Scientist: The target is the protein component of ribonuclease P from an unclassified Candidatus Omnitrophota organism: MHSHSFSRKESLKKNSSIKAVLDNGICHKSKSINVYILKNPRANINKAAFICKKALHQKKSVLRNRVRRILKEAYRQTKFILPAGYDIVIVGTKITQDTLSKEIEREILNVFKKIAFSDIKK

The starting design is a 68-residue minibinder: NDEGLSGEERAERRKEYKKEIKLLTEDIKVFLMMVKAFVKQGRYKRALSKAKPAVMFTKRKIRAIKML

Structure prediction before any mutation:
């Protein structure tokens, strides 16, 4: 059962769009990841990209691909709490062979909860 | 005796689900607090948008309990 899909339209594909998020977005630093979030006023959905930090697992393409897969899976399980209209870049900064997507899921949830909570104040 | 290998693995798995259940319980509480806060502000659409995550966390909690 696929209750948490990630379609092509949800992918932030253009390098210029990814760079805009990294340059202009708000960075939320966490233990294993950095989450960059930029409001996109023209969007009615969320779009995300998943990056393995350049220094992480340098020249080890299999491990770097695994990092991106872990980030994507954790995003799929958490995106439902984030309001629509954001461009998101999640950067894996400290992820090992032993890191589980559930651990990253919790880190993403903590970031997204802060965003959801900030709307309560006047 | 073949106790220990399967039994120890089951005990560790059970600990992990109990930890997940505790975290999900906190997630539910946080989102229900947001629902209440938005209702008090008269922002009912926003309150509903926070109720949906609370339902999803509840479903995940039920699934984790079933794995115990």
């Amino acid at each position: 059962m696929h209750s948490h899909s990630f379609s092509r339209k949800e992918s932030l594909k253009k390098n210029s769009s990814i760079k805009a998020v990294l340059d202009n977005g708000i960075c939320h630093k966490s233990k294993s990841i950095n989450v960059y979030i930029l409001k996109n006023p023209r969007a009615n959905i969320n779009k995300a990209a998943f990056i393995c930090k350049k220094a992480l697992h340098q020249k080890k393409s299999v491990l770097r691909n695994r990092v991106r897969r872990i980030l994507k899976e954790a995003y799929r399980q958490t995106k439902f709490i984030l309001p629509a209209g954001y461009d998101i870049v999640i950067v894996g900064t400290k992820i090992t062979q032993d890191t589980l997507s559930k651990e990253i899921e919790r880190e993403i949830l903590n970031v997204f909860k802060k965003i959801a909570f900030s709307d309560i104040k006047k | 005796n073949d106790e220990g290998l399967s039994g120890e693995e089951r005990a560790e798995r059970r600990k992990e689900y109990k930890k997940e259940i505790k975290l999900l319980t906190e997630d539910i509480k946080v989102f229900l607090m947001m629902v209440k806060a938005f209702v008090k502000q008269g922002r009912y659409k926003r309150a509903l948008s926070k109720a949906k995550p609370a339902v999803m966390f509840t479903k995940r909690k039920i699934r984790a309990i079933k794995m115990l």

Where do they meet?

Colleague: Two binder helices lie against a mostly helical site. Its hydrophobic surface includes the target's Phe80, Ile81, Leu109, Phe117 and Ile120, with charged Arg106, Lys113 and Asp119 alongside. All the structures and outcomes here are computed predictions, judged at the interface, rather than measurements.

Scientist: Would V30F, in the binder's first helix, tighten or loosen the grip on the target?

Colleague: Tighten it, the prediction says. Val30 has no steady target contact, whereas Phe30 rests against the target's Lys113 and Phe117. The larger ring probably spans a gap that valine leaves open. V30F carries forward.

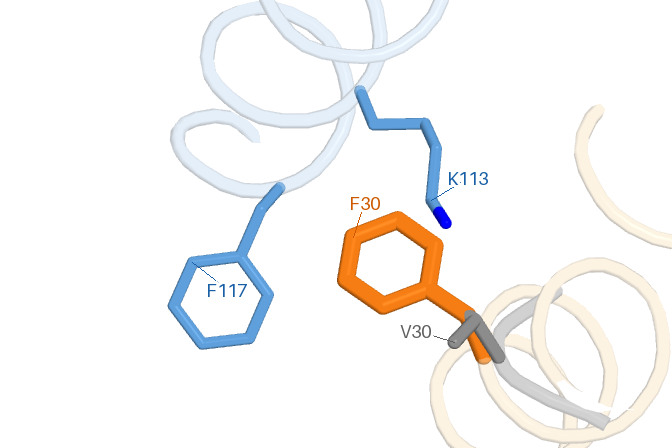
V30F, with the old side chain in gray, the new one in orange, and the target's Lys113 and Phe117 in blue. Throughout, dashed lines are the polar contacts of just the one model drawn; the description keeps to bonds found in a majority of the models.

Scientist: Would the L23K mutant be preferred over the best design so far?

Colleague: No, it is predicted to bind less well. Leu23, in the first helix, lies against the target's Arg106, which lysine only grazes. Placing a positive charge beside arginine is the likely cost. Leu23 stays.

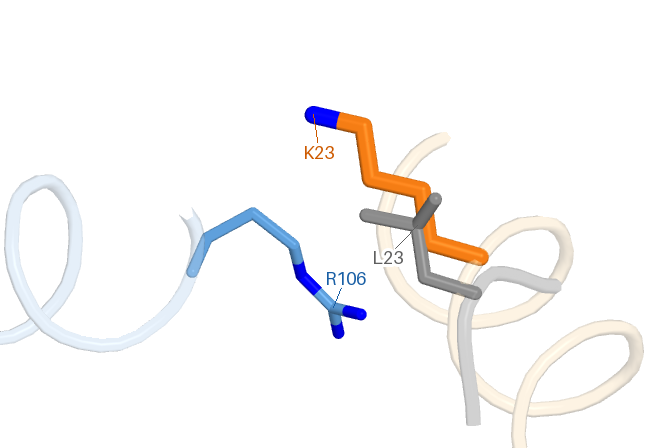
L23K beside the target's Arg106.

Scientist: Give a verdict on P53G, in the second helix: tighter, looser or the same?

Colleague: Far looser, as modelled. Pro53 nestles against the target's Phe80 and Ile81, while glycine, with no side chain, just brushes Phe80. The binder's Arg60 also leaves Phe80, and its Arg43 takes over from Lys50 in pairing with the target's Asp119. Uncovering the hydrophobic patch may explain the drop. The replacement is not kept.

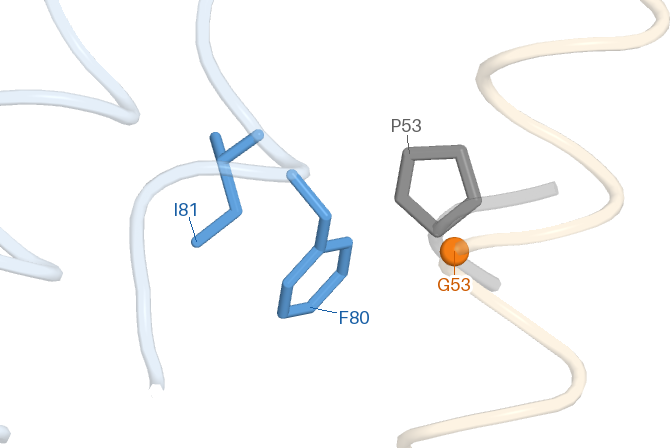
P53G with the target's Phe80 and Ile81.

Scientist: Would F30Y tighten or loosen the hold?

Colleague: Likely neither, by the prediction. Tyr30 keeps the ring's contacts with the target's Lys113 and Phe117 and adds a hydrogen bond to the Lys113 backbone. That bond may only repay the cost of taking the hydroxyl out of water. Phe30 stays.

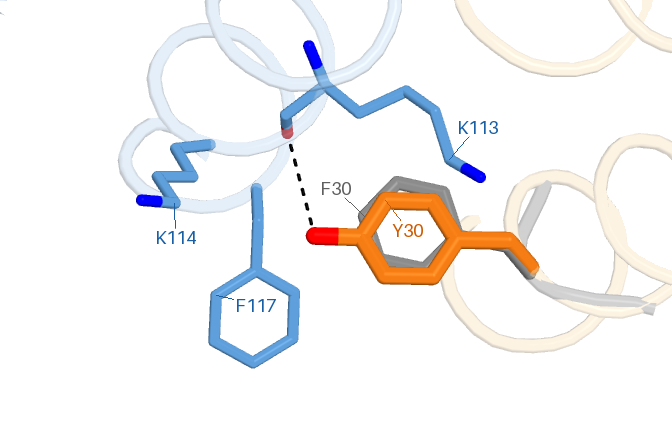
F30Y near the target's Lys113, Lys114 and Phe117.

Scientist: Would F57W engage the target better than the best design so far?

Colleague: No, its predicted binding is far worse. Phe57, in the second helix, meets the target's Phe80, Ile81 and Leu109, and tryptophan loses Ile81. The binder's Pro53 loses Ile81 too, while its Phe31 and Lys50 part from the target's Lys113 and Asp119, respectively. The bulkier ring seems to unsettle the surrounding interface, so Phe57 stays.

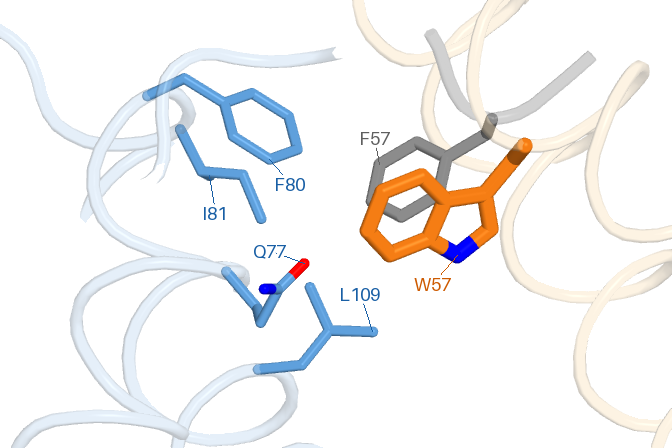
F57W among the target's Gln77, Phe80, Ile81 and Leu109.

Scientist: What is the verdict on K50M: tighter, looser or the same?

Colleague: Tighter, as computed. This second-helix position trades a salt bridge with the target's Asp119 for hydrophobic contact with Ile81. The binder's Arg43 picks up Asp119, and its Arg46 settles against the target's Pro83. Some contacts go, including the salt bridge from binder Glu20 to target Lys102. Methionine plausibly helps by covering the patch while Asp119 still has a partner. K50M carries forward with V30F.

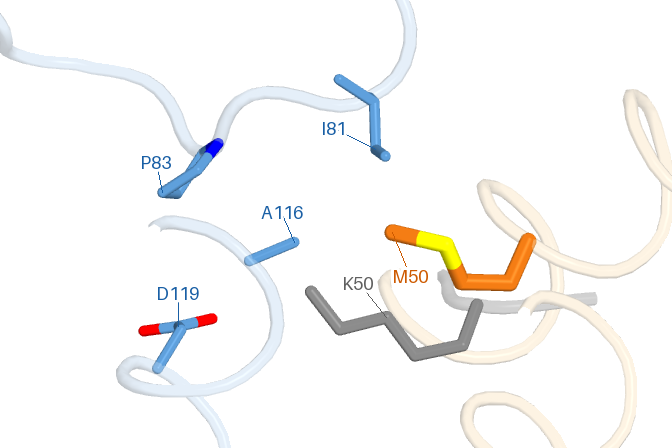
K50M with the target's Ile81, Pro83, Ala116 and Asp119.

Scientist: Does D27Y strengthen or weaken the grip?

Colleague: It weakens the predicted grip greatly. Asp27, in the first helix, forms salt bridges with the target's Arg106 and Lys113. Tyrosine instead leans on the target's Leu109 and Lys113 and hydrogen-bonds to Asn110, and the binder's Phe31 gains contacts too. Apparently none of that makes up for a negative charge between two positive side chains. Asp27 stays.

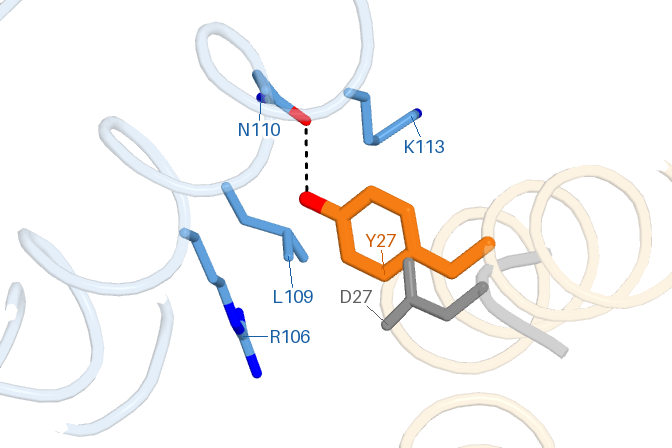
D27Y among the target's Arg106, Leu109, Asn110 and Lys113.

Scientist: Is the K66E mutant preferable to the best design so far?

Colleague: No, neither is expected to bind better. Lysine and glutamate both lack steady target contact at this second-helix position, so the charge reversal is probably too remote to matter. Lys66 stays.

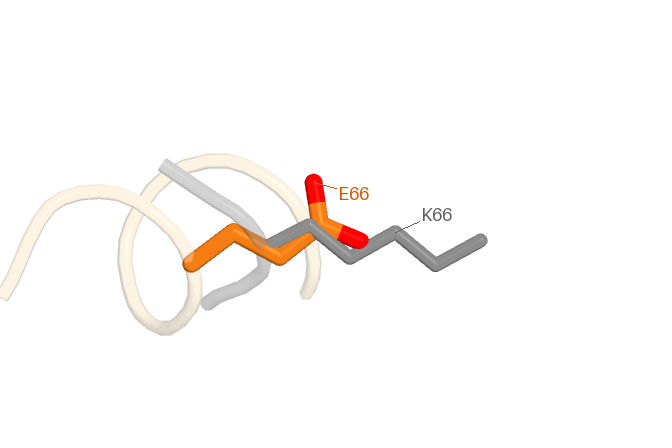
K66E, with no target residue close enough to be drawn.

Scientist: And A37T: tighter, looser or the same?

Colleague: About the same in the model. Alanine and threonine both touch the target's Ile120 from the first helix, and the extra bulk finds no new partner. Ala37 stays.

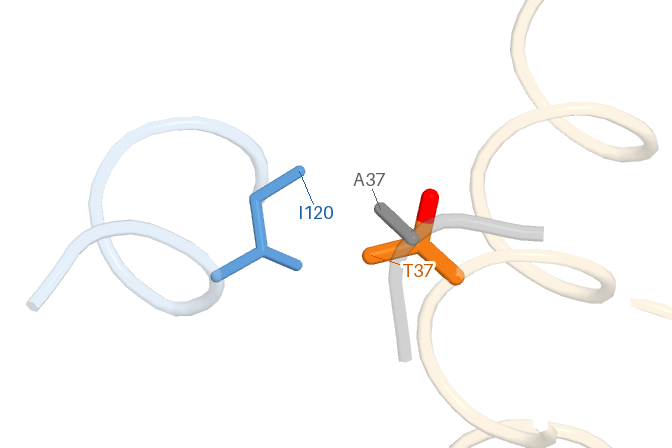
A37T beside the target's Ile120.

Scientist: Would D27W tighten or loosen the grip?

Colleague: Loosen it sharply, the prediction says. Tryptophan lies across the target's Leu109, Asn110 and Lys113 but gives up the salt bridges. The binder's Leu23 and Arg46 also come away from the target's Arg106 and Pro83, respectively. As with tyrosine, a large neutral ring seems a poor substitute for the charge, and Asp27 remains.

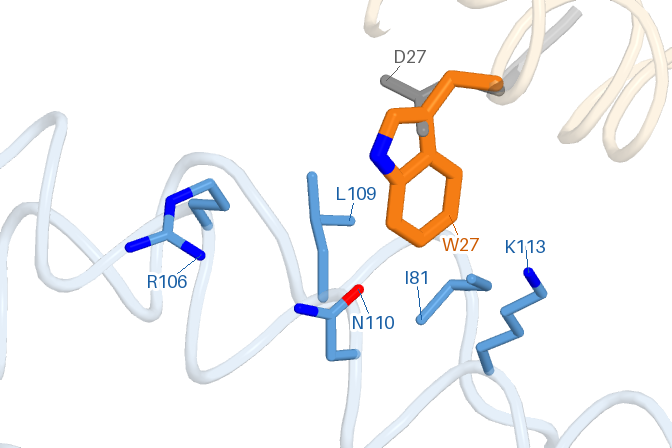
D27W with the target's Ile81, Arg106, Leu109, Asn110 and Lys113.

Scientist: Would F30T be favored over the best design so far?

Colleague: No, the design with Phe30 is predicted to bind better and is retained. Threonine still reaches the target's Lys113 and touches Phe117, so the contacts alone don't explain the loss. A small polar side chain may cover that surface less fully than a ring.

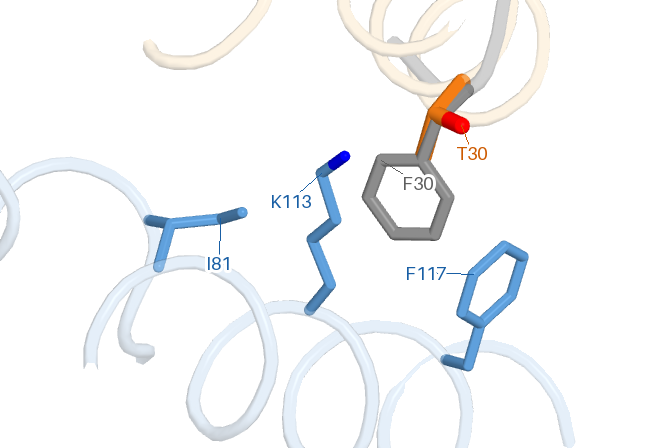
F30T near the target's Ile81, Lys113 and Phe117.

Scientist: Give a verdict on P53G in the design that now carries Met50: tighter, looser or the same?

Colleague: Tighter, as predicted this time. Here Pro53 rests only on the target's Phe80. Glycine hardly reaches that residue, but the binder's Ser49 gains a hydrogen bond to its backbone. Only K50M separates this mutant from the earlier P53G mutant. With Met50 covering the target's Ile81, proline may be dispensable, and removing it may let the helix sit more comfortably. P53G carries forward.

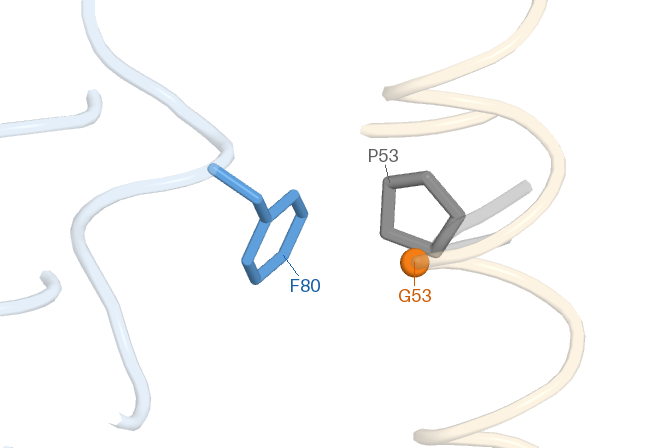
P53G beside the target's Phe80.

Scientist: Does Q41Y tighten or loosen the hold?

Colleague: Likely neither, as computed. This first-helix position exchanges a hydrogen bond to the backbone of the target's Ile120 for packing against that residue. The binder's Arg43 gains contact with target Lys122, while its Phe30 loses target Phe117. The changes appear to cancel, and Gln41 stays.

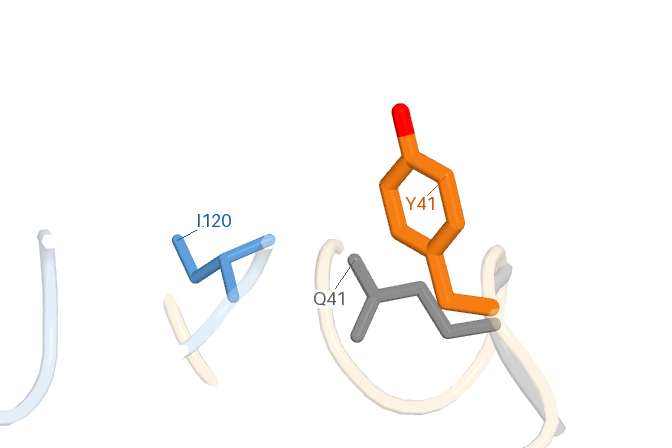
Q41Y next to the target's Ile120.

Scientist: Would the S49A mutant be preferred over the best design so far?

Colleague: No, their predicted binding is about equal. Alanine, in the second helix, loses serine's hydrogen bond to the backbone of the target's Phe80 and only skims that residue. This suggests the bond is not the main source of the gain from P53G. Ser49 stays.

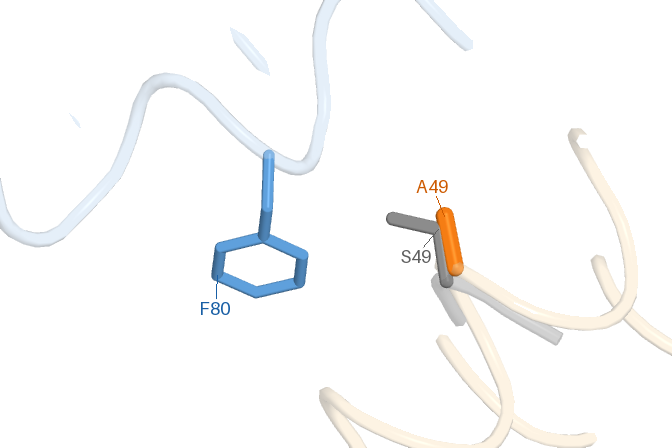
S49A beside the target's Phe80.

Scientist: Your verdict on L23A: tighter, looser or the same?

Colleague: Much the same, by the prediction. Alanine, like lysine, gives up most of leucine's contact with the target's Arg106. Since only lysine does harm, its charge is a likelier cause than the lost packing. Leu23 stays.

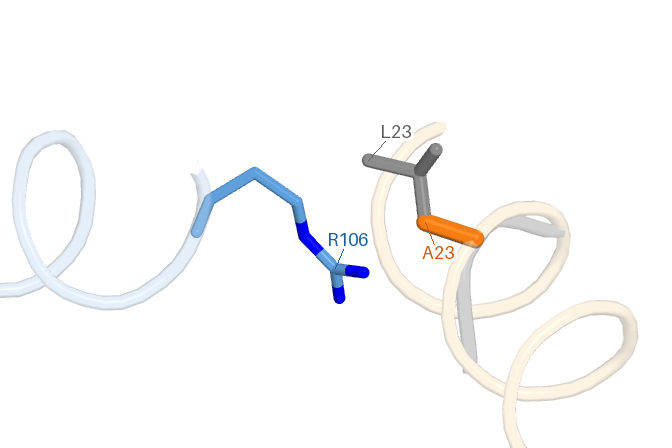
L23A next to the target's Arg106.

Scientist: Would R43H, in the binder's loop, tighten or loosen the grip?

Colleague: Likely neither, as modelled. Arg43 forms a salt bridge with the target's Asp119, while histidine makes no lasting contact, so that bridge seems to add little here. Arg43 stays.

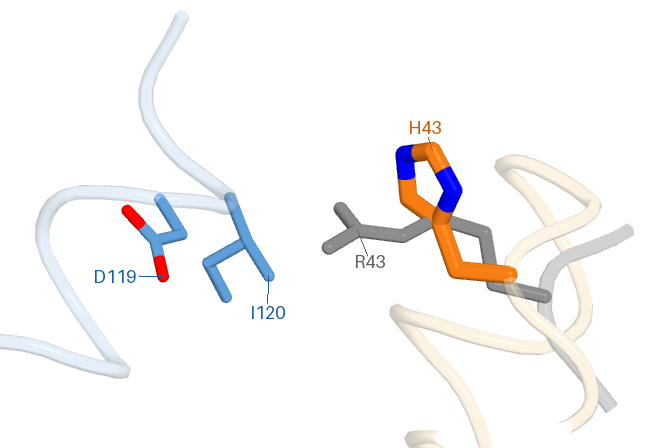
R43H near the target's Asp119 and Ile120.

Scientist: Which design is best overall?

Colleague: The one carrying V30F, K50M and P53G. It is predicted to bind far better than the start, and its interface is modelled with confidence: NDEGLSGEERAERRKEYKKEIKLLTEDIKFFLMMVKAFVKQGRYKRALSMAKGAVMFTKRKIRAIKML

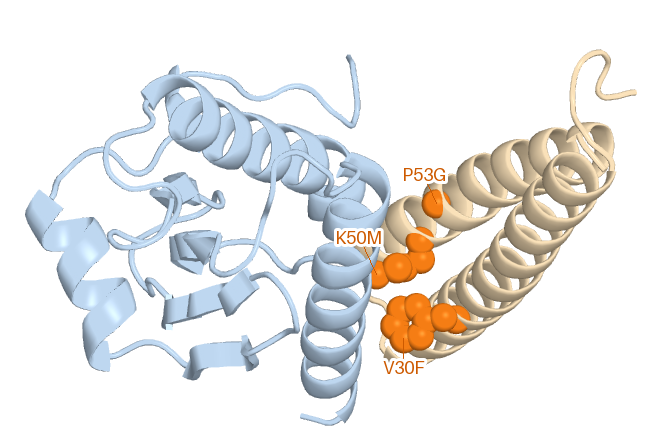
The whole final complex, with the target in pale blue, the binder in pale orange and the side chains that differ from the start as orange spheres.

Scientist: So what does this target want from a binder?

Colleague: The predictions favor well-fitted hydrophobic contacts beside a well-placed negative charge. On the binder's first helix, that means Asp27 pairing with the target's Arg106 and Lys113, and an aromatic ring at position 30, phenylalanine or tyrosine, against the target's Lys113 and Phe117. On the second helix, they favor Met50 on the target's Ile81 and Phe57 on its Phe80 and Leu109. Glycine is favored at binder position 53 with Met50, but proline is strongly preferred with Lys50, so those positions should be judged together.

The replacements tried at binder positions 37, 41, 43, 49 and 66 make little predicted difference, as does alanine at 23. The predictions argue against lysine at 23, large neutral rings at 27, threonine at 30 and tryptophan at 57.